# Fitting a nanobody to an HPr phosphocarrier protein

The target is an HPr family phosphocarrier protein from a Lachnospiraceae bacterium. The site we study spans two helical stretches and their adjoining loops, and our binder is a nanobody of 122 residues. Every structure here is generated by a model, and every effect on binding is predicted from those structures rather than measured.

Target sequence: MTDIPVLLNDKDQIEKFVQINSSLECQVDVSDGRISINGKSIIGLLSLSLFDPLHVSLIGENINVSKVVSAYKKYNLIA

Starting nanobody: QVQLVESGGGLVQPGGSLRLSCAASGFTFYILIMGWYRQAPGKQRELVARFASHGRTQYADSVKGRFTISGDNAKNTVYLQMNSLKPEDTAVYYCNALVFIRSSDSGIEDYWGQGTQVTVSS

Co-folded model of the target and the binder:
């Protein structure tokens, strides 16, 4: 099970995060420790506790986790 | 469209207090992040305080313990209580809001107020 720590502090980071997640074939779960939401949904992010580290889980088979982490790093999303 | 209206700025002596308000208005929107930035002459705009609707607050180190951000979700309003004011707090204070608007392309939009002057001087 993957657990990628992410911080979202501004509009660009939020937009890029959802954009990257939406490009993935796998399921993307995002948790703030209270709740878990669909990481491909901008509306789901309305429920998260921003400014705390978020926990991203990639769920599925044959997932290139390092490629996803690299995409997150490019936009300074890694916590 | 969303409009942000600041109020509460002014001239105050060192050690004094001010309370800034920022009201967001417009058609159907949800606030993700709202807060305050400031810009002194010749300096870059810097974060003062912000909060997320379901999350923590953030404060610049220079204002921790002196400034308190709070919100009134029923009025879409954020307040900045500024205590123990110092001359170095002199700046234009800008309200900022990141909101969700269903009809926009990305769904999220960034808005800024016009600014309110705070001057701390003898």
């Amino acid at each position: 099970m993957t657990d990628i720590p992410v911080l979202l502090n501004d509009k660009d980071q939020i937009e890029k995060f959802v954009q990257i997640n939406s490009s993935l074939e796998c399921q993307v779960d995002v948790s703030d420790g209270r709740i878990s939401i669909n990481g491909k949904s901008i509306i789901g992010l309305l429920s998260l506790s921003l400014f705390d580290p978020l926990h991203v889980s990639l769920i599925g088979e044959n997932i290139n986790v390092s490629k996803v982490v690299s995409a997150y790093k490019k936009y300074n999303l890694i916590a | 469209q969303v409009q942000l209206v600041e109020s509460g700025g002014g001239l105050v002596q060192p050690g004094g207090s001010l309370r800034l308000s920022c009201a967001a208005s417009g058609f159907t929107f949800y606030i993700l992040i709202m807060g305050w930035y400031r810009q002194a002459p010749g300096k870059q705009r810097e974060l003062v305080a912000r909060f997320a609707s379901h999350g923590r607050t953030q404060y610049a180190d220079s204002v921790k313990g002196r400034f308190t951000i709070s919100g009134d979700n029923a009025k879409n309003t954020v307040y900045l209580q500024m205590n123990s004011l110092k001359p170095e707090d002199t700046a234009v204070y800008y309200c900022n809001a990141l909101v969700f608007i269903r009809s926009s392309d990305s769904g999220i939009e960034d808005y800024w107020g016009q600014g309110t002057q705070v001057t701390v001087s003898s």

The target's helices present Lys11, Ile14 and Glu15, along with a largely hydrophobic stretch from Ile42 to Ser47. Its loops supply Asn9, Asp10, Arg34 and the run from Leu48 to Asp52. Numbering is sequential along each chain and follows no antibody scheme.

All mutations are in the nanobody, mostly in its binding loops, CDR1, CDR2 and CDR3. Each design is compared with the baseline, the best design up to that point.

## CDR1 and the base of CDR3

Take Ile33Gln together with Asp110Glu: is that a gain, a loss or neutral for binding? A large predicted loss. The model cannot place this design on the target with confidence, so we have only the old contacts to go on. In CDR1, Ile33 rests against the target's Leu50 and Phe51, whereas Asp110 in CDR3 only grazes the target's Lys11. Putting a polar amide against hydrophobic side chains is the likelier culprit, though the mutations are not tested apart.

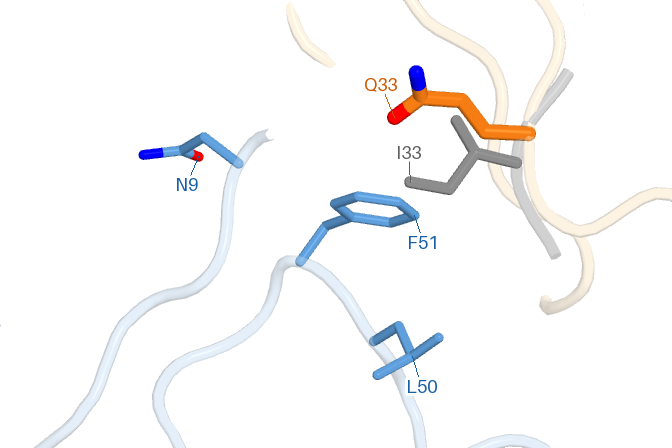
Ile33Gln beside the target's Asn9, Leu50 and Phe51, with the old side chain gray, the new one orange and the target's residues blue. The close-ups each come from a single predicted structure, whose polar contacts are dashed; the discussion ignores those that don't recur across predictions.

## CDR2 and the target's loops

Does combining Phe51Leu, Ala52Ser and Arg56Gln enhance binding? Yes, the prediction is that it does, and this design becomes the baseline. Both chains start with a Phe51, so take care: the nanobody's position 51 hardly meets the target's Phe51, before or after. Ser52 keeps alanine's contact with that target ring but lets go of Leu50.

Gln56 trades arginine's salt bridge to the target's Asp52 for a hydrogen bond, and also lies against its Ser49 and Phe51. Nearby, the nanobody's Arg50 gains a hydrogen bond to the target's Asn9 as Gln58 loses one. A snugger fit along the loop may outweigh the lost charge pair, but no mutation can claim the credit alone.

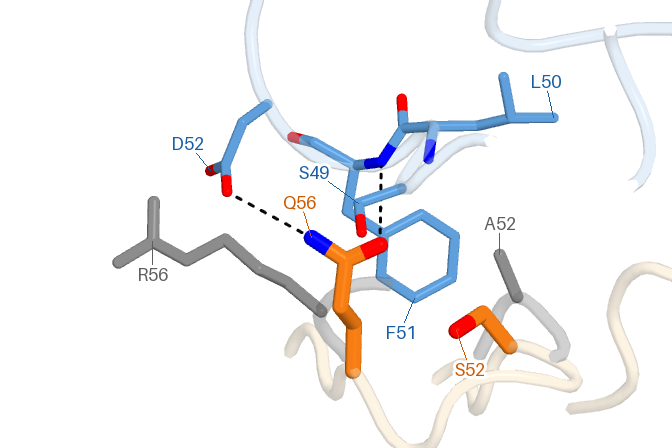
Arg56Gln and Ala52Ser with the target's Ser49, Leu50, Phe51 and Asp52.

Briefly, what does Thr57Pro do to binding? It is predicted to impair it. Either residue only brushes the target's Phe51, but the neighbours suffer. The nanobody's His54 loses its hydrogen bond to the backbone of the target's Leu46, and Gln56 comes off the target's Ser49. Proline restricts the backbone and lacks an amide hydrogen, so it plausibly bends CDR2 out of register.

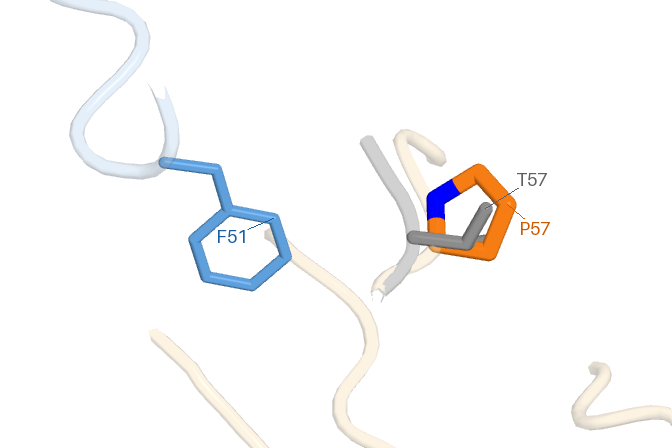
Thr57Pro near the target's Phe51.

With Leu51Tyr, does the nanobody become less sticky toward the target? No, it is predicted to be about equally sticky, and we keep leucine. Tyrosine makes the same glancing contact with the target's Phe51. Its ring and hydroxyl apparently find nothing new to engage.

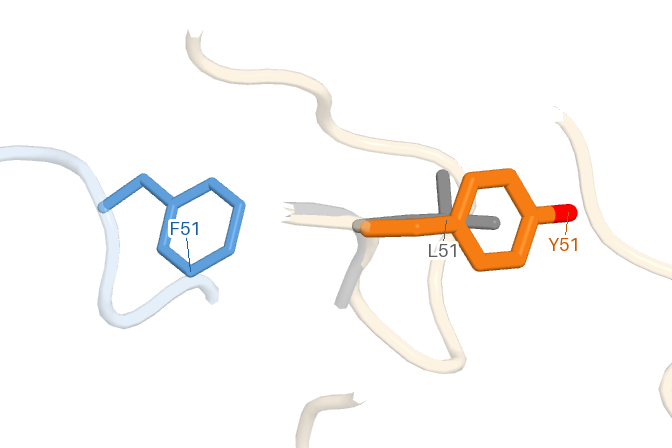
Leu51Tyr near the target's Phe51.

Would Ser53Asn outcompete the baseline for the target? Plausibly not, since the two are computed to be evenly matched, and serine stays. Ser53 has no consistent partner in this baseline, and the longer asparagine just reaches the target's Leu46. So light a touch seems to add little.

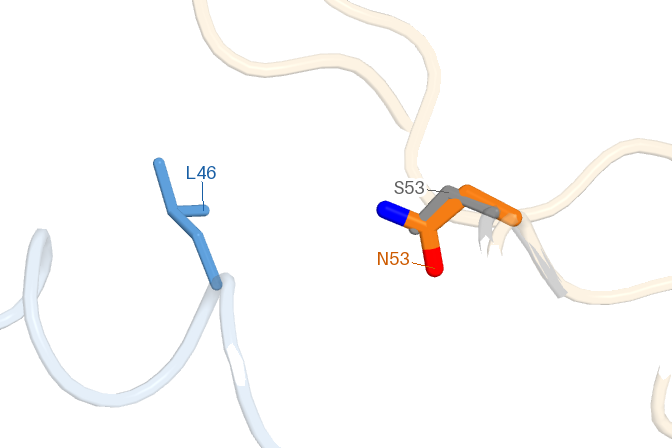
Ser53Asn near the target's Leu46.

## Across the three CDRs

If we make Tyr30Asp, Arg50Lys and Phe100Ser, is the result a stronger or weaker binder? Weaker, by prediction. In CDR1, aspartate gives up tyrosine's contact with the target's Leu46. In CDR3, serine still meets Leu46 but no longer reaches Ile43. Lys50 stays against the target's Phe51, yet lacks the hydrogen bonds that arginine's branched tip makes to Asn9.

The nanobody's Ser106 also leaves the target's Glu15, and Glu109 loses its salt bridge to Lys11. Uncovering a hydrophobic helix and dropping polar links could each be costly, and this design cannot separate them.

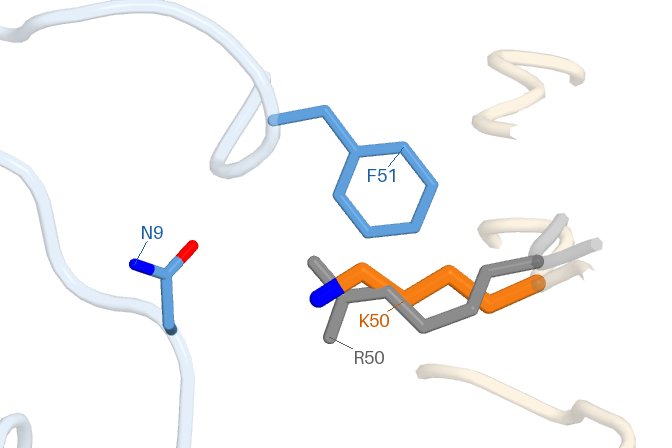
Arg50Lys with the target's Asn9 and Phe51.

Now take Leu51Phe, His54Asn and Gln56Arg: gain, loss or neutral? A predicted loss. Position 51 remains marginal. His54 bonds to the backbone of the target's Leu46 and leans on Ser47, whereas Asn54 here only skims Leu48, Ser49 and Leu50. Arg56 restores the salt bridge to the target's Asp52 but gives up Ser49. The charge pair does not rescue this combination, which seems to hold the loop more loosely.

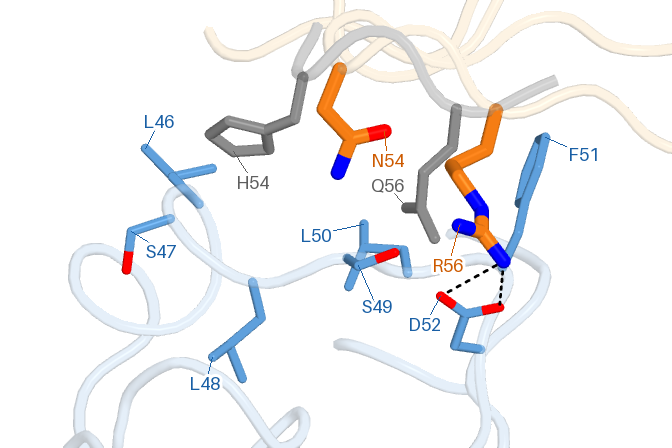
Gln56Arg and His54Asn beside the target's stretch from Leu46 to Asp52.

Do Ser52Asn, His54Ile and Gln56Ser together enhance binding? No, they are expected to reduce it. Asn52 keeps the contact with the target's Phe51. Ile54 settles against the target's Ser49, but its hydrocarbon side chain cannot replace histidine's hydrogen bond. Ser56 appears too short to reach the target's Asp52, and Arg50 loses a bond to the target's Asn9. The thinning of this polar network is a reasonable explanation.

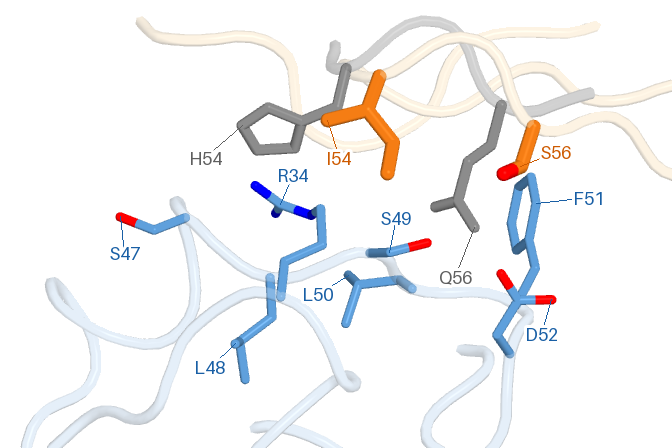
Gln56Ser and His54Ile with the target's Arg34 and its stretch from Ser47 to Asp52.

## Between the helices and along the loop

What does Ile108Trp do to binding? It impairs it, and the predicted drop is large. In CDR3, Ile108 sits against the target's Lys11 and Ile42. Tryptophan spreads over Ile14, Ile42, Leu45, Leu46 and Leu50 and bonds to the backbone of Ile42, which sounds attractive. Meanwhile, the nanobody's His54 loses its hold on the target's Leu46 and Ser47.

The contacts alone do not explain so steep a fall. Perhaps the bulky ring wedges in and shifts the whole nanobody. Touching more of the target need not mean fitting it better.

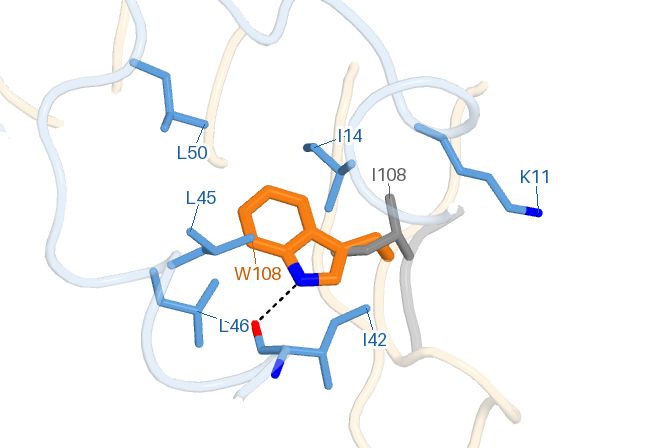
Ile108Trp among the target's Lys11, Ile14, Ile42, Leu45, Leu46 and Leu50.

With Gln56His, does the nanobody become less sticky? Yes, less sticky in the model. Histidine bonds to the target's Ser49 and Asp52 and still meets Phe51, while His54 picks up a bond to the backbone of the target's Leu48. Against that, Arg50 loses a bond to the target's Asn9. These contacts give no clear verdict, though a rigid ring may adapt to the loop less well than flexible glutamine.

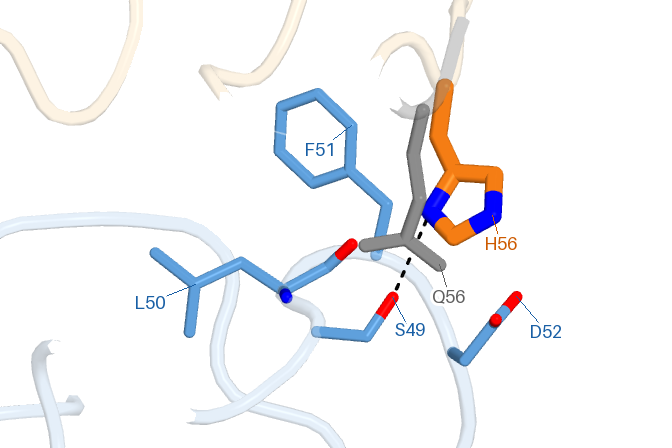
Gln56His with the target's Ser49, Leu50, Phe51 and Asp52.

Would a design with Ser52Leu and Ile108Phe outcompete the baseline? No, it is predicted to lose by a wide margin, and no reliable bound arrangement emerges. Both mutations add bulk, one against the target's Phe51 and the other by its Lys11 and Ile42. Crowding at 108 would agree with the tryptophan result, but leucine at 52 may contribute too.

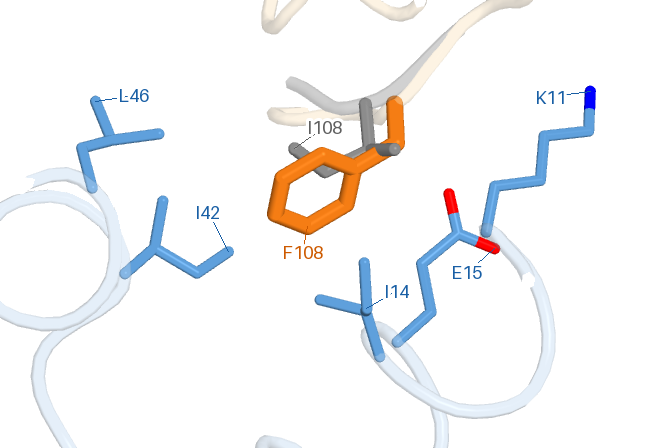
Ile108Phe with the target's Lys11, Ile14, Glu15, Ile42 and Leu46.

Would you call the nanobody stronger or weaker with Gln56Leu and Gln58Phe? Much weaker, the prediction says, and the model settles on no trustworthy complex. Both glutamines lie against the target's Phe51, so hydrophobic replacements might seem natural. But leucine cannot keep Gln56's hydrogen bond to the target's Asp52, and phenylalanine may crowd the target's ring. Either could be responsible.

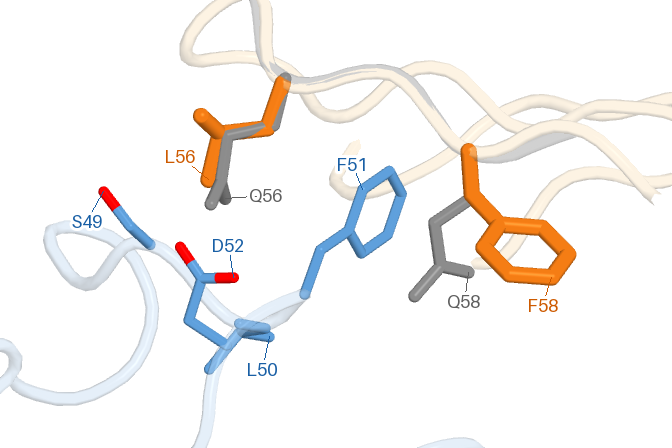
Gln56Leu and Gln58Phe, laid onto the baseline's pose, with the target's Ser49, Leu50, Phe51 and Asp52.

## The helix bearing Ile43 and Leu46

How about Tyr30Trp with Phe100Ile: gain, loss or neutral? A predicted gain, and both enter the new baseline. Trp30 extends tyrosine's contact with the target's Leu46 to Ile43. Ile100 retains phenylalanine's partners, Ile43 and Leu46, and adds Ile42.

The surroundings adjust as well. The nanobody's Leu32 now reaches the target's Leu45 and Leu50, and Ser53 takes over from His54 in bonding to the backbone of Leu46. Fuller coverage of the hydrophobic helix probably explains the improvement, which belongs to the pair.

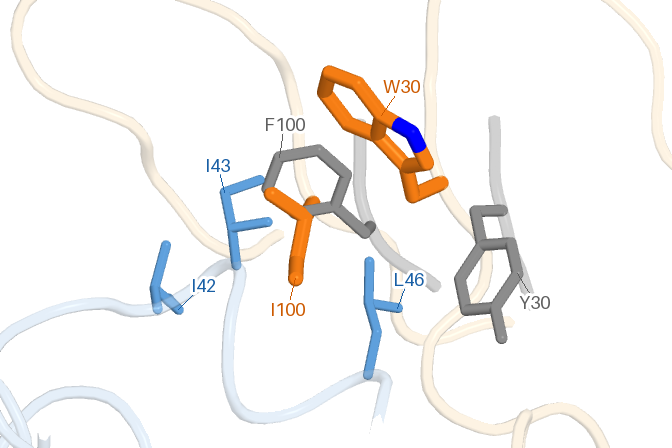
Phe100Ile and Tyr30Trp with the target's Ile42, Ile43 and Leu46.

Does adding Leu32Phe, Ile100Val and Ser106Tyr enhance binding? No, the model expects it to fall. Phe32 loses the target's Leu45, and the shorter Val100 keeps only Leu46. Tyr106 reaches the target's Ile43, where serine merely grazed Ile42, but the nanobody's Trp30 comes away from both Ile43 and Leu46. All these replacements can pack against hydrocarbon, so the trouble is probably one of shape.

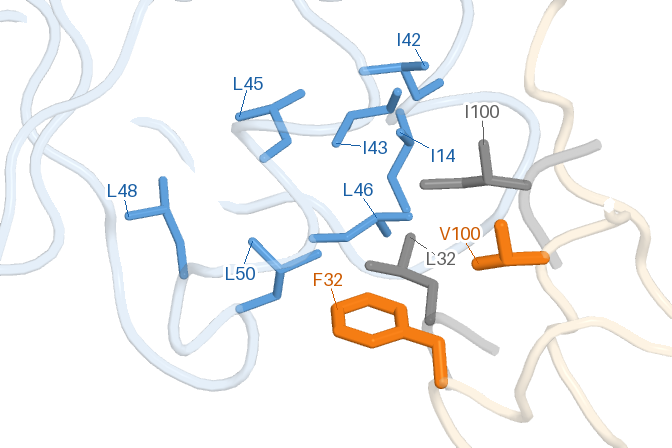
Leu32Phe and Ile100Val with the target's Ile14, Ile42, Ile43, Leu45, Leu46, Leu48 and Leu50.

## CDR2 beside Ser49 and Phe51

Briefly, what does His54Asn do on its own? It improves predicted binding and joins the baseline. By now His54 has shifted, bonding to the target's Arg34 and resting on Leu48 and Ser49. Asparagine instead forms hydrogen bonds to Ser49 and the backbone of Leu48, a job well suited to a compact amide.

Recall that this mutation appeared earlier in a design predicted to be weaker. There it had companions, and it displaced a histidine that still held the target's Leu46 backbone. With Ser53 now doing that, position 54 may be free to serve the loop.

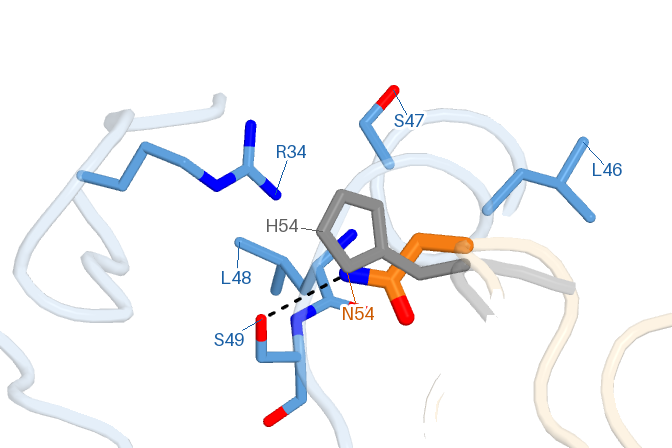
His54Asn with the target's Arg34, Leu46, Ser47, Leu48 and Ser49.

With Gln58Leu, does the nanobody become less sticky? No, it is computed to be about as sticky as before, so glutamine stays. Both side chains rest on the target's Phe51, suggesting that modest packing is all this position supplies. That makes Gln58Leu an easy swap, though it says little about the larger phenylalanine tried earlier.

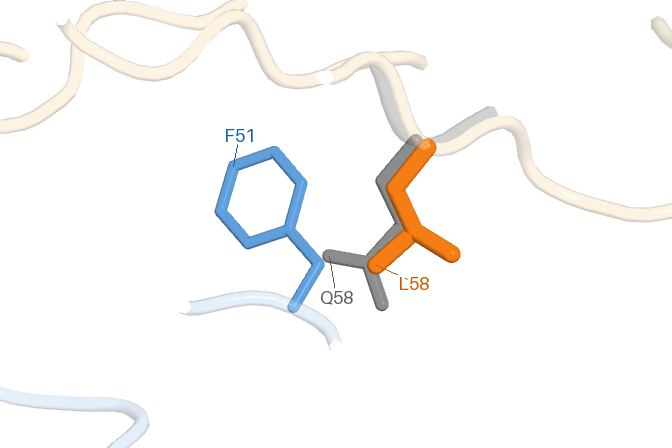
Gln58Leu beside the target's Phe51.

## What this target wants

The best design overall carries Tyr30Trp, Phe51Leu, Ala52Ser, His54Asn, Arg56Gln and Phe100Ile. It is predicted to bind far better than the starting nanobody, and its interface is modelled with confidence.

Final nanobody: QVQLVESGGGLVQPGGSLRLSCAASGFTFWILIMGWYRQAPGKQRELVARLSSNGQTQYADSVKGRFTISGDNAKNTVYLQMNSLKPEDTAVYYCNALVIIRSSDSGIEDYWGQGTQVTVSS

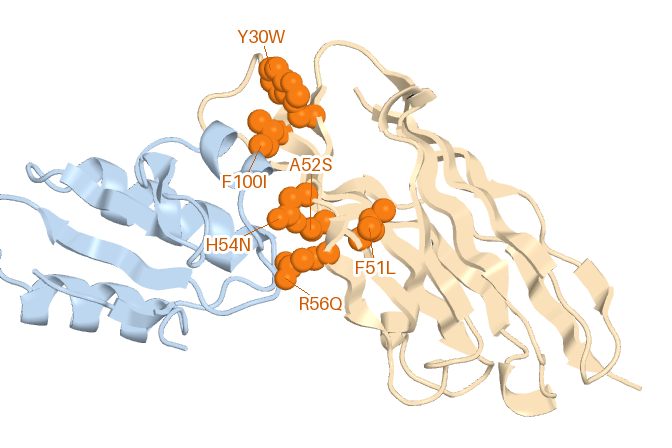
The final complex, with the target pale blue, the nanobody pale orange and the side chains that differ from the start as orange spheres.

The predictions favor closely fitted hydrophobic side chains over the target's helix from Ile42 to Leu46, supplied by the nanobody's Trp30, Leu32 and Ile100. Ile33 covers the target's Leu50 and Phe51. Leu98 and Ile108 rest on the target's Lys11, with Ile108 also reaching Ile14, Glu15 and Ile42.

Along the target's loops, they favor polar groups of the right reach. The nanobody's Arg50 bonds to the backbone of Asn9, Ser53 to the backbone of Leu46, and Asn54 to Ser49 and the backbone of Leu48. Gln56 bonds to Asp52 and the backbone of Leu50 and Phe51, while a small Ser52 sits against the target's ring. The nanobody's position 51 tolerates leucine or tyrosine, and 58 glutamine or leucine.

They argue against tryptophan at 108, proline at 57 and histidine at 56. Less certainly, because these come from combined mutations, they also discourage phenylalanine at 108, polar residues at 30, 33 or 100, and side chains at 54 or 56 that cannot form hydrogen bonds.